Interviewer: The target is the HTH-type transcriptional regulator AdhR from Bacillota, or possibly one domain of it: MKIKEVSEQYDITPDTLRYYERIGLIRNVPRDKNGIRNYSEENCNTIAFIKCMRSGNISIEGLTEYIELYNQGSRETYEARKAILIRERDRLKERMGAMQEALAYLNRKIATYDRWSK

The starting design is an 81-residue minibinder: SSIEDAFDKADGDEDKLVKVLLKLTKLSDDDESLAKIDSYLFPGDYGDDEDGPGDLSPEERKEYYKMARAIIKDILKKANQ

Where do they meet?

Designer: Mainly on a helical face of the target that carries Asp15, Thr16, Tyr19, Tyr20 and Arg22, with Arg54, Ile60 and the loop residue Arg37 at its edges. The binder uses its second and third helices and an acidic loop that follows them. All structures and outcomes here come from computation, and none has been measured in a lab.

Interviewer: What happens with E32L and F42G together?

Designer: Predicted binding is unchanged. In the binder's third helix, Glu32 rests against the target's Thr13, whereas leucine only grazes Thr13 and Thr16. Glycine gives up most of the contact between the binder's loop residue Phe42 and the target's Arg22. New contacts elsewhere, including a salt bridge from binder Asp29 to target Arg54, may compensate. The starting design remains the parent sequence, the best so far and the basis for each new variant.

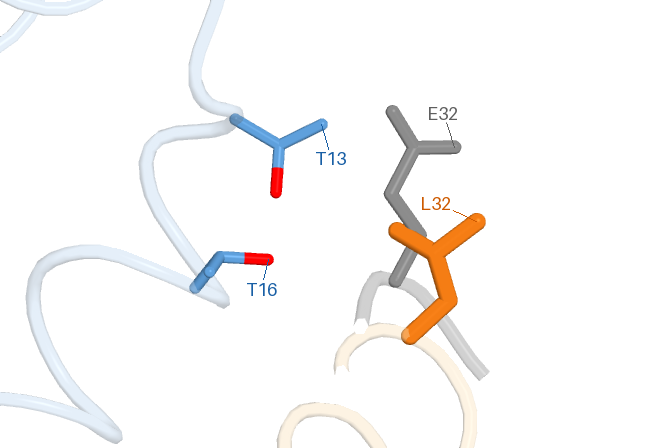
E32L beside the target's Thr13 and Thr16, with the old side chain in gray, the new one in orange and target residues in blue. Only one of the repeated predictions is pictured each time, with dashes for its possible hydrogen bonds; the description keeps to bonds found in a majority of the models.

Interviewer: What about A35K?

Designer: It is predicted to be strongly deleterious, and is dropped. Ala35, in the binder's third helix, sits against the target's Thr16 and Tyr19. The lysine variant has no reliable docked arrangement, so I can only infer that a long, charged side chain is hard to accommodate there.

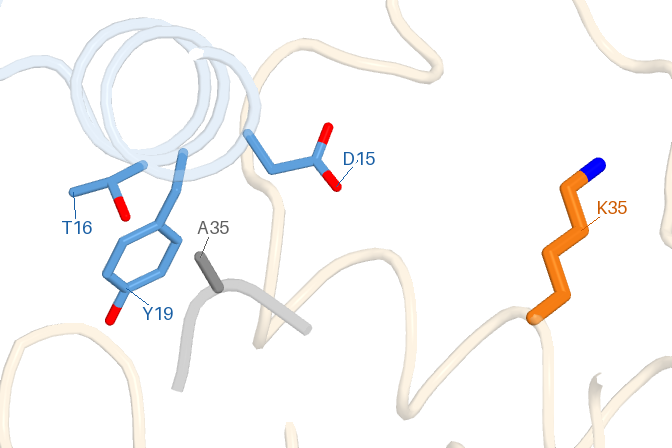
A35K laid onto the earlier design's pose, with the target's Asp15, Thr16 and Tyr19.

Interviewer: And L21F, in the binder's second helix?

Designer: That substitution is predicted to be neutral. Leu21 just brushes the target's Arg22, while the larger phenylalanine lies against both Arg22 and Tyr19. An aromatic ring is a reasonable partner for those flat groups, but the added contact brings no clear advantage, so leucine stays.

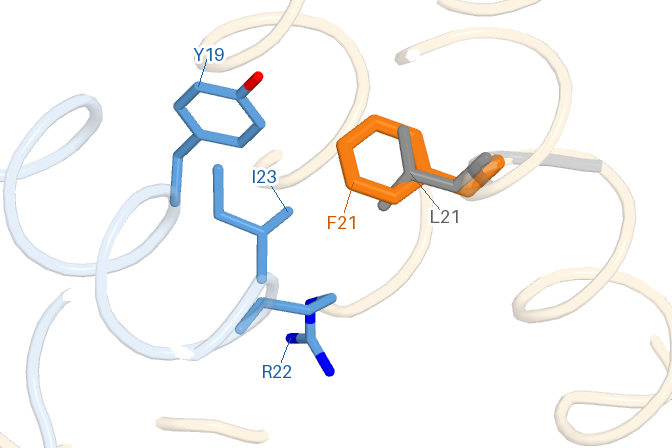
L21F with the old binder laid onto the new pose, near the target's Tyr19, Arg22 and Ile23.

Interviewer: How does A35I do when combined with F42E?

Designer: Computed binding goes down sharply, and neither is kept. In the parent sequence, Ala35 meets the target's Thr16 and Tyr19, and Phe42 meets its Arg22. The variant cannot be placed with confidence. Glutamate might seem a natural partner for arginine, but it also adds charge to an already acidic loop. This pair alone cannot show which substitution is responsible.

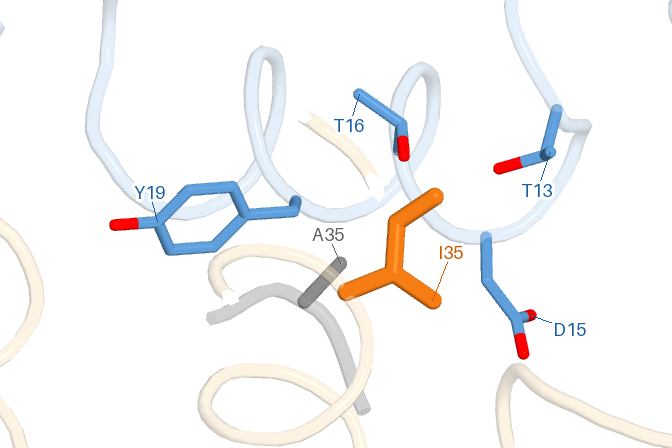
A35I laid onto the earlier design's pose, with the target's Thr13, Asp15, Thr16 and Tyr19.

Interviewer: What does G47W do in the binder's loop?

Designer: The variant is predicted to bind more weakly, so it is set aside. Neither glycine nor tryptophan holds a lasting contact with the target, and the contacts therefore don't explain the loss. Perhaps the bulky ring disturbs the loop's shape.

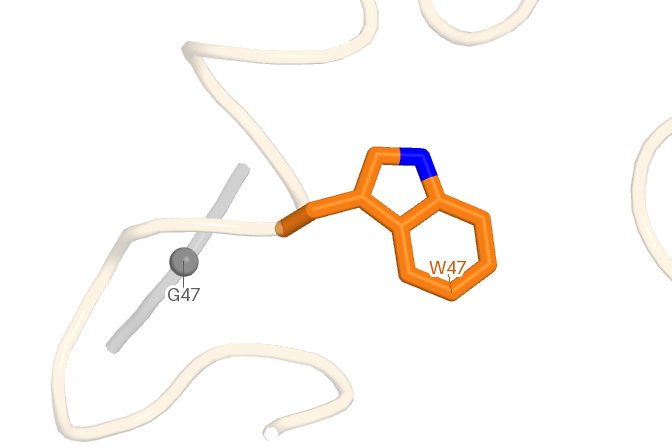
G47W, with no target residue close enough to be drawn.

Interviewer: And A35I by itself?

Designer: Predicted affinity stays about level. Isoleucine keeps alanine's contacts with the target's Thr16 and Tyr19 and also reaches Asp15. Binder Leu21 and Asp45 gain contacts, while binder Asp31 loses hold of target Tyr20. Ala35 is retained, but the position evidently accepts some hydrophobic bulk. That suggests the earlier pair suffers from F42E, alone or in combination with isoleucine.

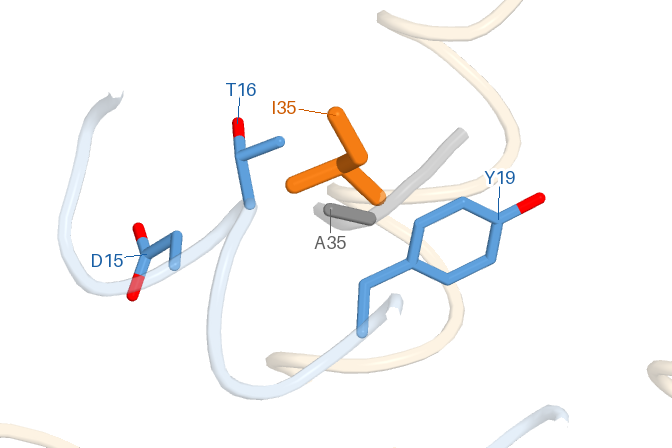
A35I against the target's Asp15, Thr16 and Tyr19.

Interviewer: What is the effect of T25L?

Designer: Predicted binding is greatly reduced, and the parent sequence stands. Thr25, in the binder's second helix, touches the target's Ile60. Leucine looks like a good hydrophobic match, yet no trustworthy complex emerges. Its greater size or the missing hydroxyl could be the cause, though there are no new contacts to judge by.

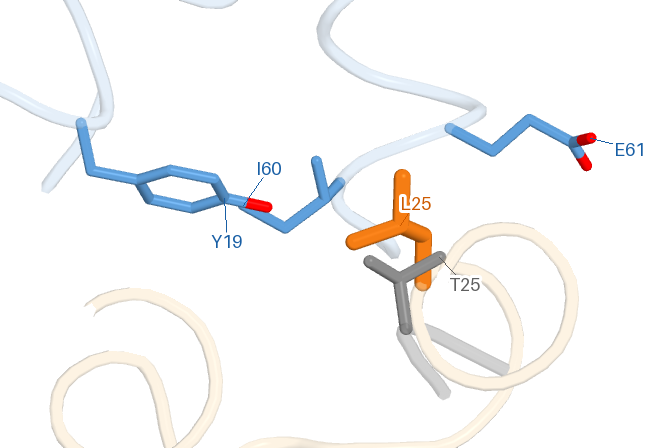
T25L near the target's Tyr19, Ile60 and Glu61.

Interviewer: How about K36R with D38N, both in the binder's third helix?

Designer: Together they are predicted to be beneficial. Lys36 forms a salt bridge with the target's Asp15, whereas Arg36 has no persistent partner. Asn38 lies against the target's Tyr19 and Arg22 as Asp38 does, but without the salt bridge to Arg22. Binder Asp45 now makes that bridge, and binder Leu21 settles against target Tyr19 and Ile23.

Removing one acid may leave Arg22 freer to pair with the loop. However, the Asp45 bridge also appears in neutral variants, so it is not a full explanation, and neither substitution can be credited separately. Both enter the parent sequence.

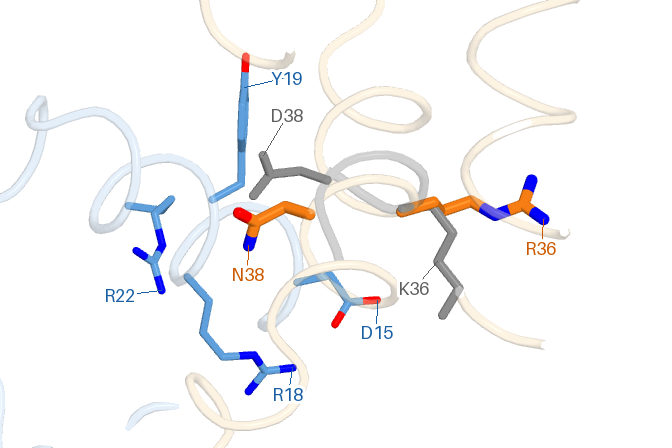
D38N and K36R, with the target's Asp15, Arg18, Tyr19 and Arg22.

Interviewer: On that new parent sequence, what does L21M do?

Designer: Computed binding hardly moves. The binder's Leu21 contacts the target's Tyr19 and Ile23, and methionine keeps only Tyr19. Given the phenylalanine result, this position seems to accept several sizeable hydrophobic side chains. Leucine is kept.

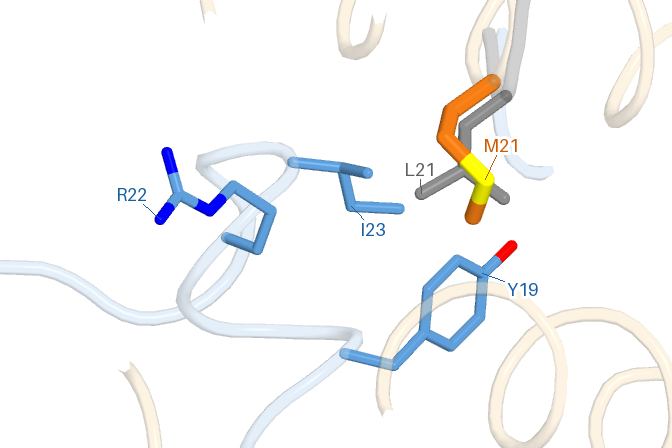
L21M near the target's Tyr19, Arg22 and Ile23.

Interviewer: What about G47D?

Designer: Predicted affinity increases. Where glycine has no stable contact, the binder's Asp47 forms salt bridges with the target's Arg31 and Arg37, nestles against Ile36 and Arg37, and accepts a hydrogen bond from the backbone of Arg37. A short acidic side chain appears well suited to this positively charged target loop, offering charge pairing that tryptophan cannot. G47D joins the parent sequence.

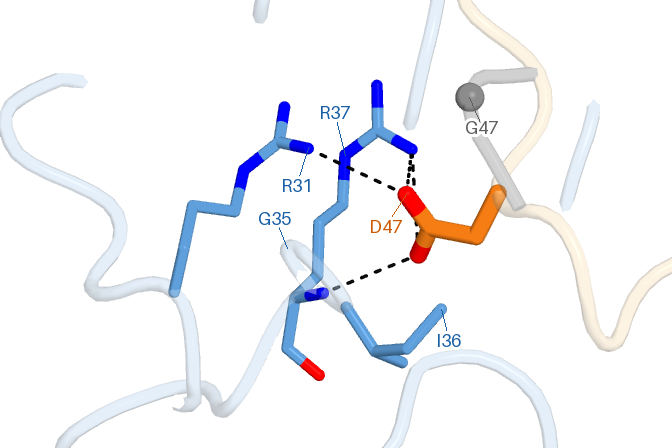
G47D with the target's Arg31, Gly35, Ile36 and Arg37.

Interviewer: And Y46A, next door?

Designer: It is predicted to be neutral. The binder's Tyr46 hydrogen-bonds to the target's Asp15 and leans on Arg18, and alanine keeps only the Arg18 contact. Binder Asp47 loses several interactions, but its neighbour Asp48 picks up a salt bridge to target Arg31 and a backbone hydrogen bond with Arg37. The acidic loop seems able to rearrange and compensate. Tyr46 stays.

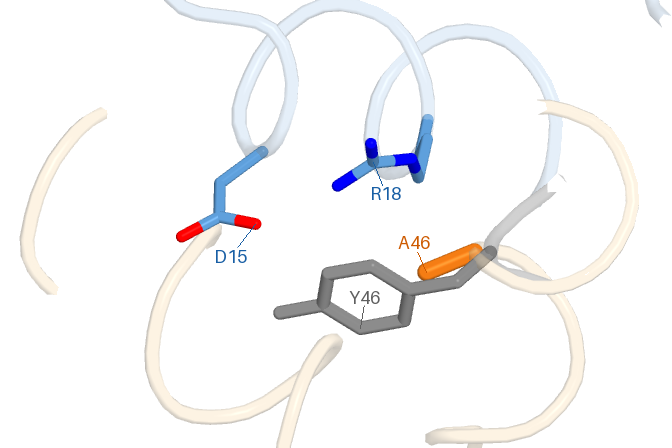
Y46A beside the target's Asp15 and Arg18.

Interviewer: How does N38H compare?

Designer: Predicted binding is reduced, so Asn38 remains. Histidine preserves that binder residue's contacts with the target's Tyr19 and Arg22 and adds one with Arg18. The extra contact doesn't account for a loss, but the ring may fit between these large side chains less comfortably than a compact amide.

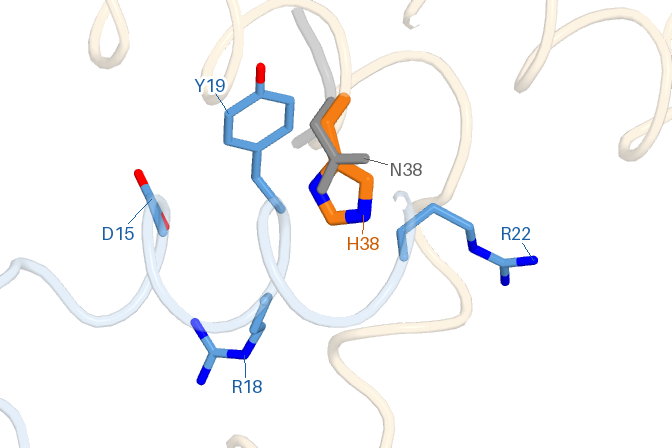
N38H among the target's Asp15, Arg18, Tyr19 and Arg22.

Interviewer: What comes of E14D, in the binder's second helix?

Designer: There is no clear change in predicted affinity. Glu14 makes a salt bridge with the target's Arg22, which the shorter aspartate scarcely reaches. That bridge looks dispensable, perhaps because binder Asp45 also pairs with Arg22. The parent sequence keeps Glu14.

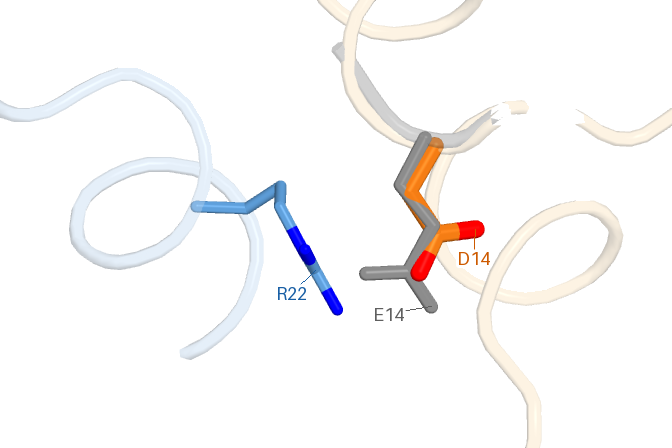
E14D near the target's Arg22.

Interviewer: And E50P, in the binder's loop?

Designer: Computed binding goes down, and the substitution is not adopted. Glu50 touches the target's Ile3 and forms salt bridges with Arg18 and Arg37, while proline holds none of these. Binder Asp47 also loses its Ile36 contact and its hydrogen bond to the Arg37 backbone, both of which pass to Asp48. The missing charge, the constrained backbone or both could be responsible.

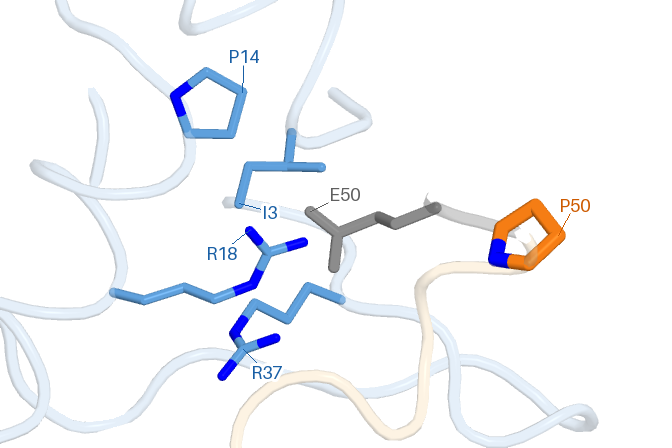
E50P with the target's Ile3, Pro14, Arg18 and Arg37.

Interviewer: What happens with L21V plus D31R?

Designer: This variant is predicted to bind far more weakly, and both are discarded. At binder position 21, valine trades leucine's contact with target Ile23 for one with Tyr19. In the third helix, Asp31 hydrogen-bonds to the target's Tyr20 and pairs with Arg54. Arginine there touches Thr16, Tyr20 and Ile60, but loses both polar interactions and brings a positive charge close to Arg54. Repulsion is a plausible cause, even with binder Asp29 now bridging to Arg54, although valine's share cannot be separated.

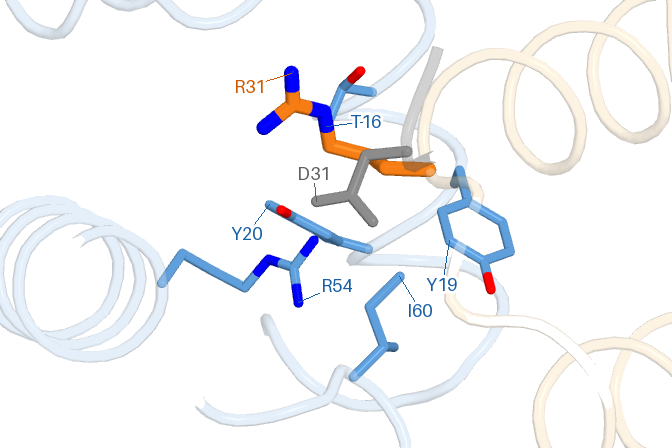
D31R with the target's Thr16, Tyr19, Tyr20, Arg54 and Ile60.

Interviewer: And A35V together with D47E?

Designer: Predicted affinity decreases steeply, so neither is carried forward. Valine touches the same target residues as Ala35, namely Asp15, Thr16 and Tyr19. Glu47, though, keeps none of Asp47's steady contacts with the target's Arg31, Ile36 and Arg37. Binder Asp31 also loses its hydrogen bond to Tyr20, and Asp49 and Glu50 slip away from the target's Ile36 and Ile3. Since isoleucine is tolerated at 35 in an earlier parent sequence, I suspect glutamate's extra length, but neither substitution is examined alone.

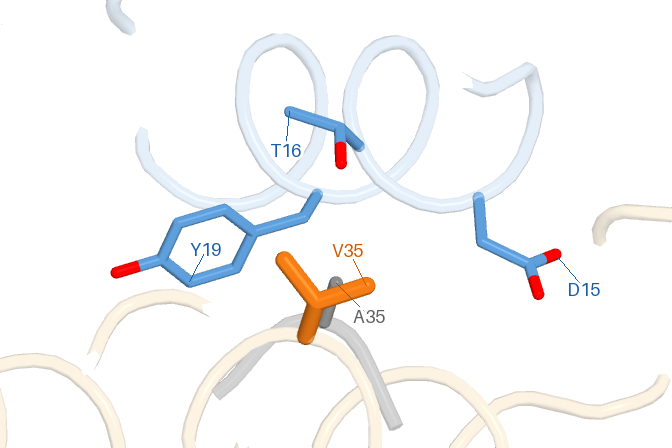
A35V against the target's Asp15, Thr16 and Tyr19.

Interviewer: Which design comes out best overall?

Designer: The one carrying K36R, D38N and G47D. Its predicted binding is greatly improved over the start, and its interface is modelled with confidence.

Its sequence is: SSIEDAFDKADGDEDKLVKVLLKLTKLSDDDESLARINSYLFPGDYDDDEDGPGDLSPEERKEYYKMARAIIKDILKKANQ

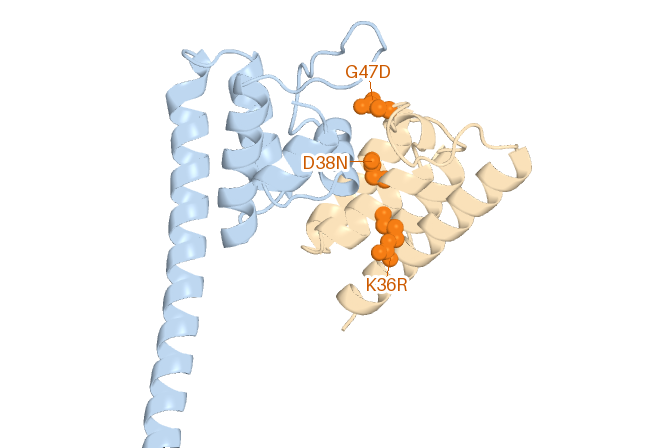
The whole final complex, with the target in pale blue, the binder in pale orange and the side chains that differ from the start as orange spheres.

Interviewer: So what does this target want from a binder?

Designer: The predictions favor well-placed acids facing its arginines. The clearest case is aspartate at binder position 47, which meets the target's Arg31 and Arg37. Binder Glu50 pairs with Arg18 and Arg37, Asp45 with Arg22, and Asp31 with Arg54.

Around the target's Tyr19, they favor uncharged side chains: Leu34, alanine or isoleucine at 35, and asparagine at 38, adopted alongside Arg36. Threonine at binder position 25 suits the target's Ile60. Position 21 accepts several hydrophobic residues, and the side-chain bonds made by Glu14 and Tyr46 appear individually dispensable.

The predictions argue against lysine at binder position 35, leucine at 25, histidine at 38, tryptophan at 47 and proline at 50. Arginine at 31 and glutamate at 42 or 47 are also suspect, though each appears only in a pair. Negative charge alone does not seem enough for this target, because the acid also needs the right position and reach.